Editing a minibinder against a bacterial Rieske family ferredoxin

The target, a bacterial Rieske family ferredoxin: MNARLIDLCPATDWIDVCAVDDIDEEDVLRFDHAQRTYAIYRSADSAFFATDGLCSHEAIHLADGLVMDHVIECPKHNGRFDYRTGKALGAPVCVNLKTYPVRIEAGRVQLATEA

The starting design, a helical minibinder of 94 residues: SYEERIDELDARMEEYLKLGAENDPELKEKYEQLQERRQKVKGEFILKNPKKIEKFYQSSARFILYDVQERFPEHREEMLKILKEFAEKHGLKQ

Predicted complex (target, then binder):
């Protein structure tokens, strides 16, 4: 039995997050999964991105923050990150956010979480 | 643009911190003036965007329920009243 021939593509577990229109353009949504929390962003041109949900400076959720262009601003201490790359935009530069792959499948936003 | 105004204010605020504003009353006052200007710029951006107004309302409600209740419970009812008036002024749900 050669069932292993169908394993030529990389296996990625895509986690269902929400419908595409559950996130408005230039907005962010909180997503909790497997005792982890994430922030899911939709840009003005309807591209989707994901980062860790907690700000690297304090344990404040970025989904409560302000999205402006490709920037997410932490709601309490005004730390700013590029949500496409996770890069901290302050100086001195704080710890960057981890990012995660996002895809759209059949109108659903899906997240690839890596262990 | 608003992003450029925020970038400029943050760079100036960071410069004051590097000069020791946390420990110098004169520098601290200037830093706090920049913070106030920054909050005004952020407020202008939020108020021009109906979706941001709703997001601000939801974030403020969570702040009152958790931070104000825990640390300043005597102010909670007053702050909820202000938030309710804000919601009515801008036609927000709840």
């Amino acid at each position: 039995m050669n069932a292993r021939l169908i394993d030529l593509c990389p296996a990625t577990d895509w986690i269902d997050v929400c419908a595409v229109d559950d996130i408005d353009e230039e907005d962010v949504l909180r997503f909790d999964h497997a005792q982890r929390t994430y922030a899911i962003y939709r840009s003005a041109d309807s591209a989707f991105f994901a980062t860790d949900g907690l700000c690297s400076h304090e344990a404040i959720h970025l989904a409560d923050g302000l999205v402006m262009d490709h920037v997410i601003e932490c709601p309490k201490h005004n730390g700013r990150f590029d949500y496409r790359t996770g890069k901290a935009l302050g100086a001195p530069v704080c710890v960057n956010l981890k990012t995660y792959p996002v895809r759209i499948e059949a109108g659903r936003v899906q997240l690839a979480t890596e262990a | 643009s608003y992003e450029e105004r925020i970038d400029e204010l943050d760079a100036r605020m960071e410069e004051y911190l590097k000069l020791g504003a946390e420990n110098d009353p004169e520098l601290k006052e200037k830093y706090e003036q920049l913070q106030e200007r920054r909050q005004k710029v952020k407020g202008e951006f939020i108020l021009k965007n109906p979706k941001k107004i709703e997001k601000f309302y939801q974030s403020s409600a969570r702040f009152i329920l958790y931070d104000v209740q825990e640390r300043f419970p005597e102010h909670r009812e007053e702050m909820l009243k202000i938030l309710k008036e804000f919601a009515e002024k801008h036609g927000l749900k709840q």

The site on the target centers on the hydrophobic side chains of L66 and M68. Around them lie acidic residues (D24, E26, D27, D64, D69 and E73), exposed backbone, and V71, P75, N78 and R80. All structures and binding effects described here are predicted by computation rather than measured. Each variant is built on the running best, initially the starting design, and every edit is to the binder.

1. K55→H against the running best is a predicted tie. In helix 3, the binder's lysine forms a salt bridge with target D27 and hydrogen bonds to the backbone of V28 and A63. Histidine instead hydrogen bonds to target D27 and the backbone of A63 and G65. One polar arrangement seems to replace another of similar value, and the edit is set aside.

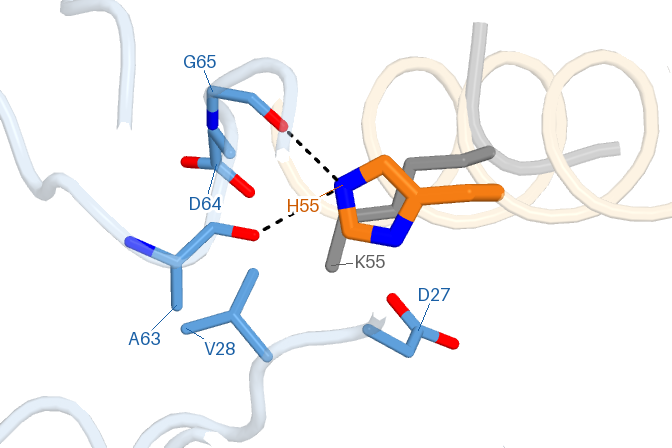
K55→H, with the old side chain in gray, the new one in orange and target D27, V28, A63, D64 and G65 in blue. Only one of the repeated predictions is pictured each time, with dashes for its possible hydrogen bonds; the description keeps to bonds found in a majority of the models.

2. The D7→E/F45→N variant is predicted to bind less tightly than the running best. Binder D7 pairs with target R80, while F45 in helix 2 rests on target L66 and M68. The variant cannot be placed reliably and is dropped. A small polar asparagine plausibly covers that hydrophobic patch poorly, though the two edits are not separated here.

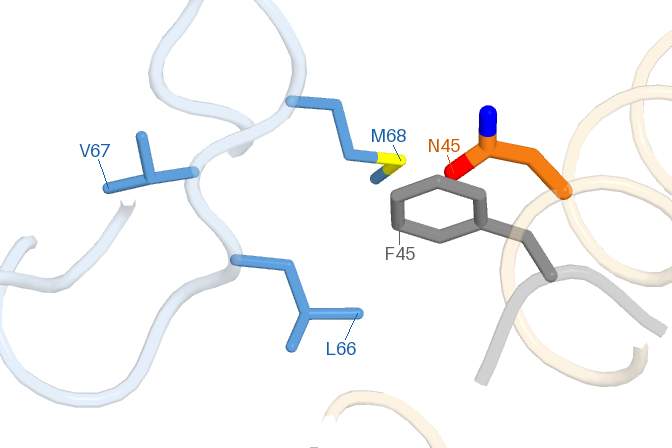
F45→N beside target L66, V67 and M68.

3. The E3→V variant is expected to bind far more strongly. The glutamate in helix 1 lies against target M68 but brings its negative charge close to target D69. Valine keeps the M68 contact and reaches target V71, while binder E14 leaves target A91. Removing the repulsion and offering a nonpolar surface probably explains the gain. This becomes the running best.

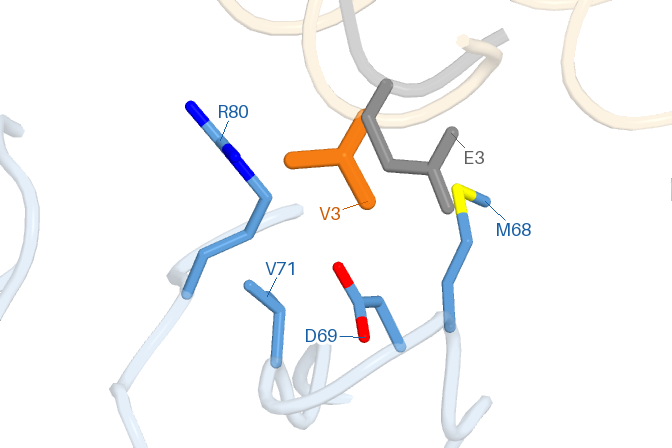
E3→V beside target M68, D69, V71 and R80.

4. Y2→L/D7→W/K42→R comes out even with the running best in predicted binding. Leucine gives up the tyrosine's contact with target M68, and tryptophan trades the salt bridge to target R80 for packing on V71. Arginine, like lysine, touches target L66 and pairs with E73. Binder V3, I6 and R38 also lose some packing. Gains and losses may cancel, and none of the edits is kept.

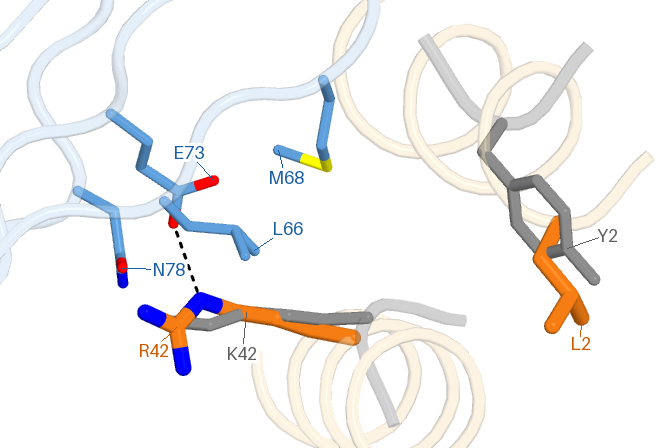
K42→R and Y2→L with target L66, M68, E73 and N78.

5. The F45→I/K55→H/S60→E variant is modelled to bind more tightly than the running best. Isoleucine still covers target L66 and M68, and histidine bonds as in variant 1. Loop position 60, formerly without a steady contact, now lies against target D64 and hydrogen bonds to it through the backbone. Binder F56 gains target G65 and L66, and binder A61 gains target P75, while binder Y2, V3 and I46 lose some packing. Closer seating around the loop may be the benefit, but no single edit can claim it. All three are carried forward.

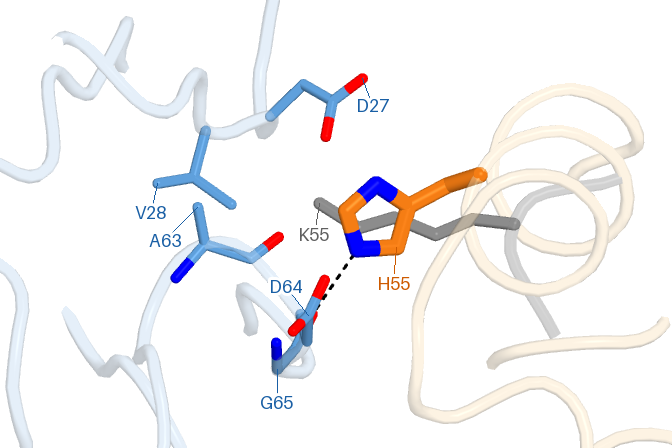
K55→H among target D27, V28, A63, D64 and G65.

6. The R38→I variant is predicted to bind far less strongly. The arginine in helix 2 forms a salt bridge with target E73 and leans on N78. Isoleucine cannot supply that charge, and no dependable binding position emerges. The bridge appears to outweigh any repulsion from nearby target R80, and the arginine stays.

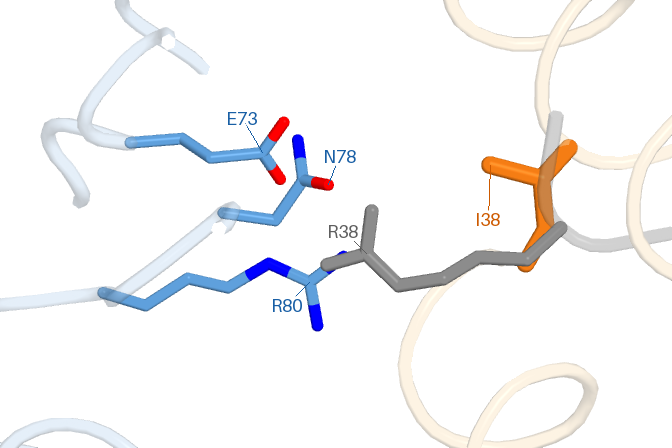
R38→I near target E73, N78 and R80.

7. R38→Q/I45→F against the running best gives a large predicted advantage to the running best. The variant's placement is uncertain. Phenylalanine covered target L66 and M68 in earlier designs, so suspicion falls on glutamine, which can hydrogen bond but offers target E73 no positive charge. Both edits are dropped.

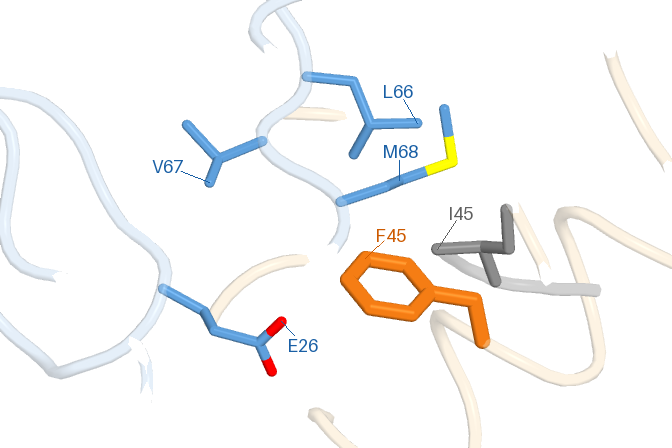
I45→F beside target E26, L66, V67 and M68.

8. The M13→T variant is computed to bind about as tightly as the running best. Neither side chain at this helix 1 position makes lasting contact with the target, which fits the neutral result. Methionine is retained.

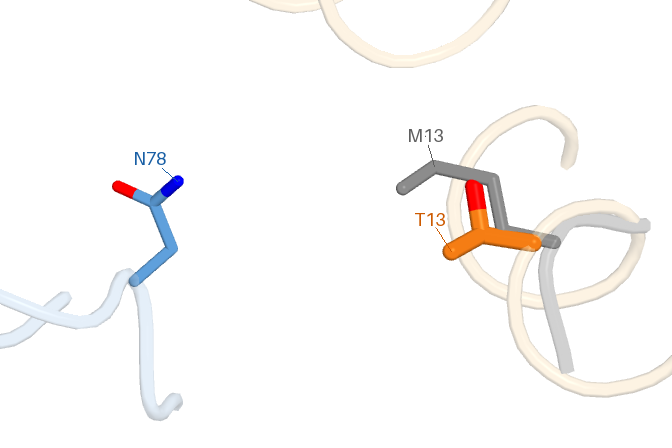
M13→T with target N78.

9. The V3→E/R38→P/I64→A variant is expected to bind far less strongly, and it finds no reliable fit. It restores the acid that sat near target D69, removes the arginine paired with target E73, and shortens the helix 4 side chain resting on target P75. Proline may also distort helix 2. Any of these could contribute, and all are discarded.

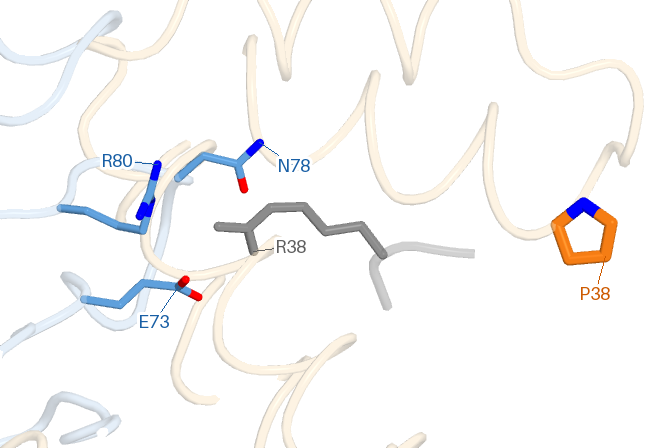
R38→P, with the variant laid onto the earlier design's pose, near target E73, N78 and R80.

10. R38→L falls far behind the running best in predicted binding. Like isoleucine, leucine leaves the complex poorly defined. Because leucine suits helices well, the likelier cause is the lost pairing with target E73 rather than a weakened helix. The running best stands.

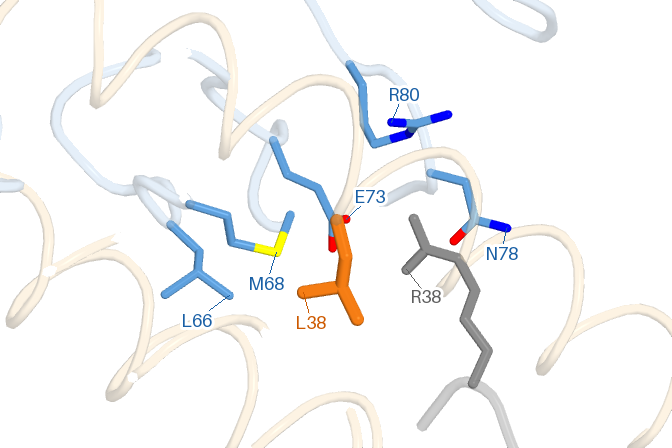
R38→L, overlaid on the earlier design's pose, with target L66, M68, E73, N78 and R80.

11. The H55→Y/I64→S variant is predicted to bind much less tightly than the running best. Its new contacts cannot be trusted. The larger tyrosine may not fit where histidine bonds to target D27, A63 and G65, and serine offers little nonpolar surface to target P75. Neither edit is kept.

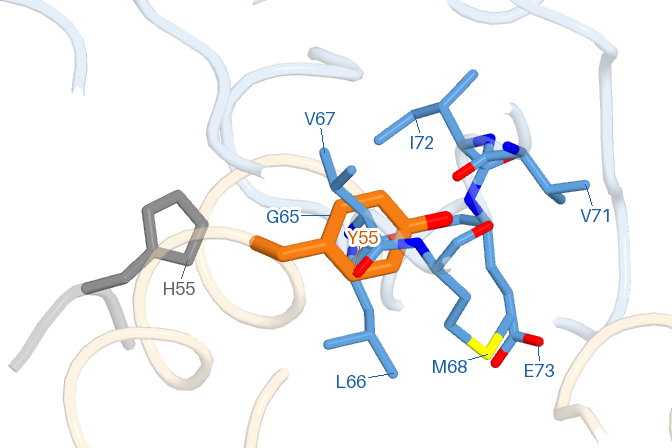
H55→Y, overlaid on the earlier design's pose, with target residues including G65, L66, M68 and E73.

12. The I64→M variant is modelled to bind less strongly. Methionine keeps the contact with target P75 and adds L66, and binder F63 settles onto that same proline. However, binder H55 loses its bond to target G65, and binder E60 loses its hold on target D64. The extra packing seems to come at the cost of the neighboring hydrogen bonds, and isoleucine stays.

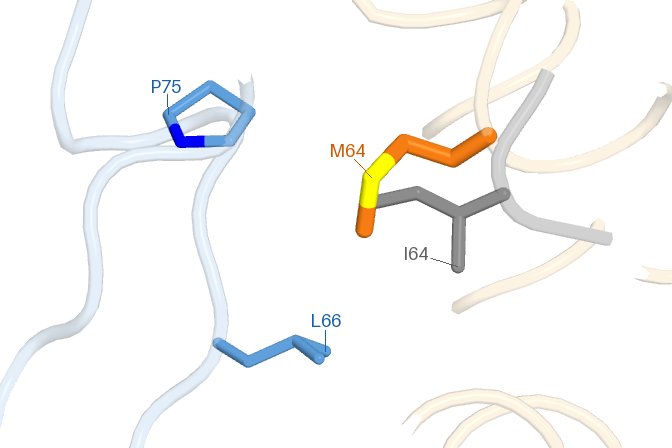
I64→M beside target L66 and P75.

13. D7→N/I46→N/F63→M against the running best leaves the running best far ahead in predicted binding. Binder D7 had paired with target R80, while binder I46 only grazed target L66, and binder F63 only grazed target P75 and K76. With no clear placement for the variant, these contacts do not readily explain so large a loss. The edits are dropped.

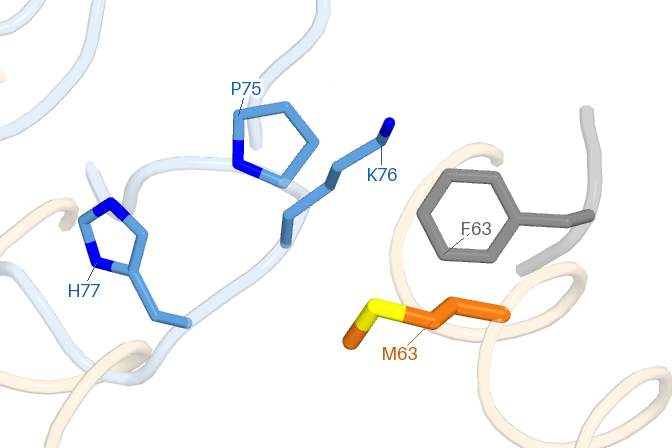
F63→M, overlaid on the earlier design's pose, near target P75, K76 and H77.

14. The D10→N/I45→W variant is computed to bind much less tightly than the running best. In helix 1, the neutral asparagine reduces a salt bridge with target R80 to a glancing touch. Tryptophan still covers target L66 and M68 and adds E26, while binder I46 gains packing on target L66. The missing charge, the added bulk or both may be responsible, and neither edit is retained.

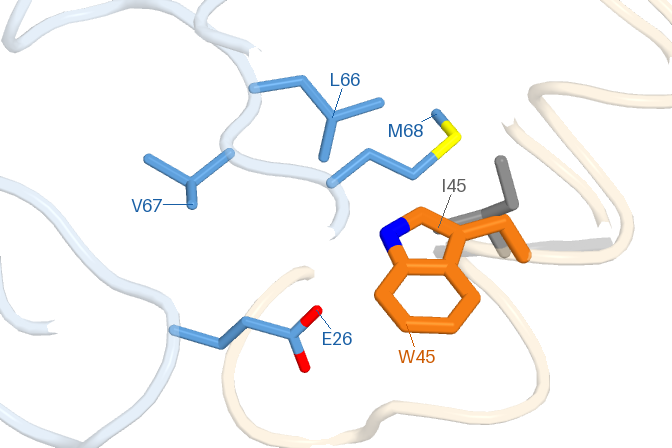
I45→W beside target E26, L66, V67 and M68.

15. The M13→N/I45→K/K51→L variant is expected to bind far less strongly, and its position on the target is unresolved. Binder M13 had no steady contact to lose. The other edits put a charge where isoleucine covered target L66 and M68, and remove the helix 3 salt bridge to target D24. Both are plausible costs, and the variant is discarded.

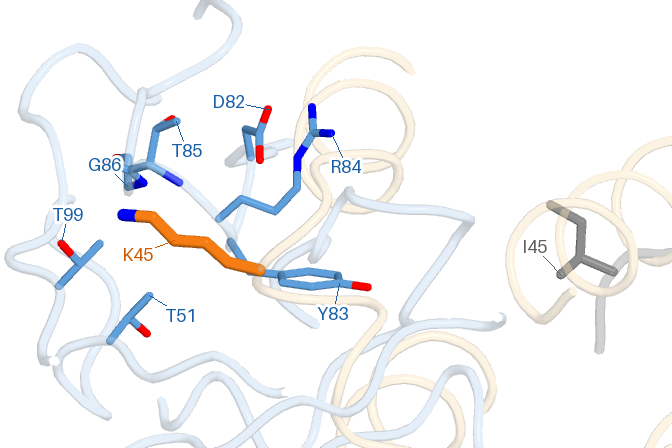
I45→K, overlaid on the earlier design's pose, with target residues including D82, Y83, R84 and T85.

16. D7→E/F63→Y against the running best gives the predicted advantage to the variant. In helix 4, tyrosine turns a faint contact into a hydrogen bond with the backbone of target P75. Glutamate only brushes target R80, where aspartate made a salt bridge, and binder I6 also loses its contact there. The new hydrogen bond is the likelier source of the gain, although it is not tested alone. Both edits are kept, which also points to F45→N as the trouble in variant 2.

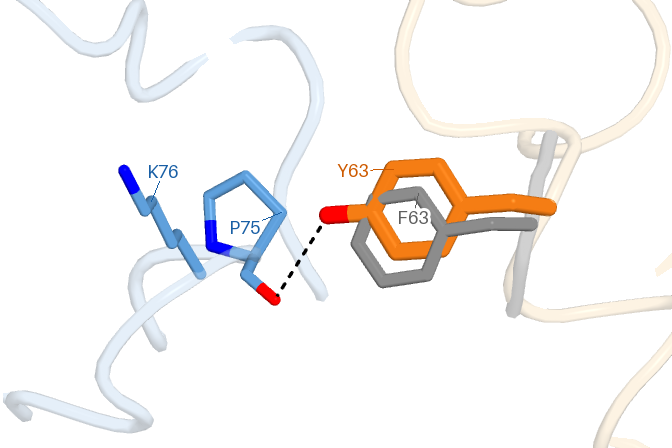
F63→Y beside target P75 and K76.

The overall best is variant 16, which carries E3→V/D7→E/F45→I/K55→H/S60→E/F63→Y. It is predicted to bind far better than the starting design, with a confidently modelled interface.

Its sequence: SYVERIEELDARMEEYLKLGAENDPELKEKYEQLQERRQKVKGEIILKNPKKIEHFYQSEARYILYDVQERFPEHREEMLKILKEFAEKHGLKQ

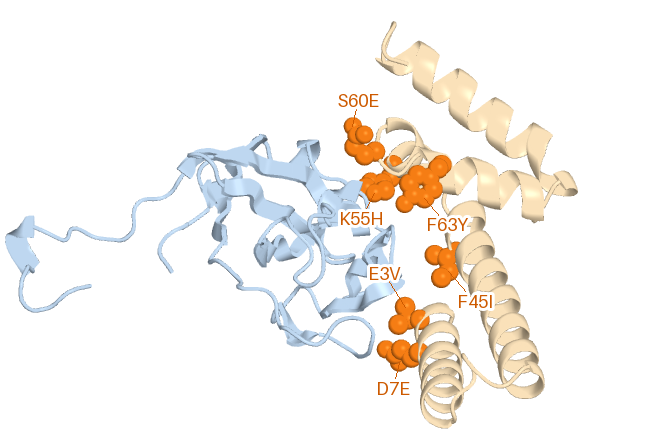
The final complex, with the target in pale blue, the binder in pale orange and the side chains that differ from the start as orange spheres.

The predictions favor a binder that covers target L66 and M68 with nonpolar side chains, here V3, I45 and F56, and surrounds them with complementary charges. Binder R38 and K42 pair with target E73, binder D10 with target R80, and binder K51 with target D24. The evidence is strongest for R38, since every variant that replaces it fares far worse. The predictions also favor hydrogen bonds along the target's exposed backbone, supplied by binder K52, H55 and Y63, together with a loop seated against target D64 and an isoleucine at binder position 64 resting on target P75.

They disfavor an acid at binder position 3, an uncharged residue at 38 and methionine at 64. Less certainly, because the edits come in combinations, they disfavor a polar, charged or very bulky residue at 45, a small one at 64, tyrosine at 55, and loss of the charges at 10 and 51. Added packing brings no predicted gain in the variants that give up salt bridges or hydrogen bonds without replacing them.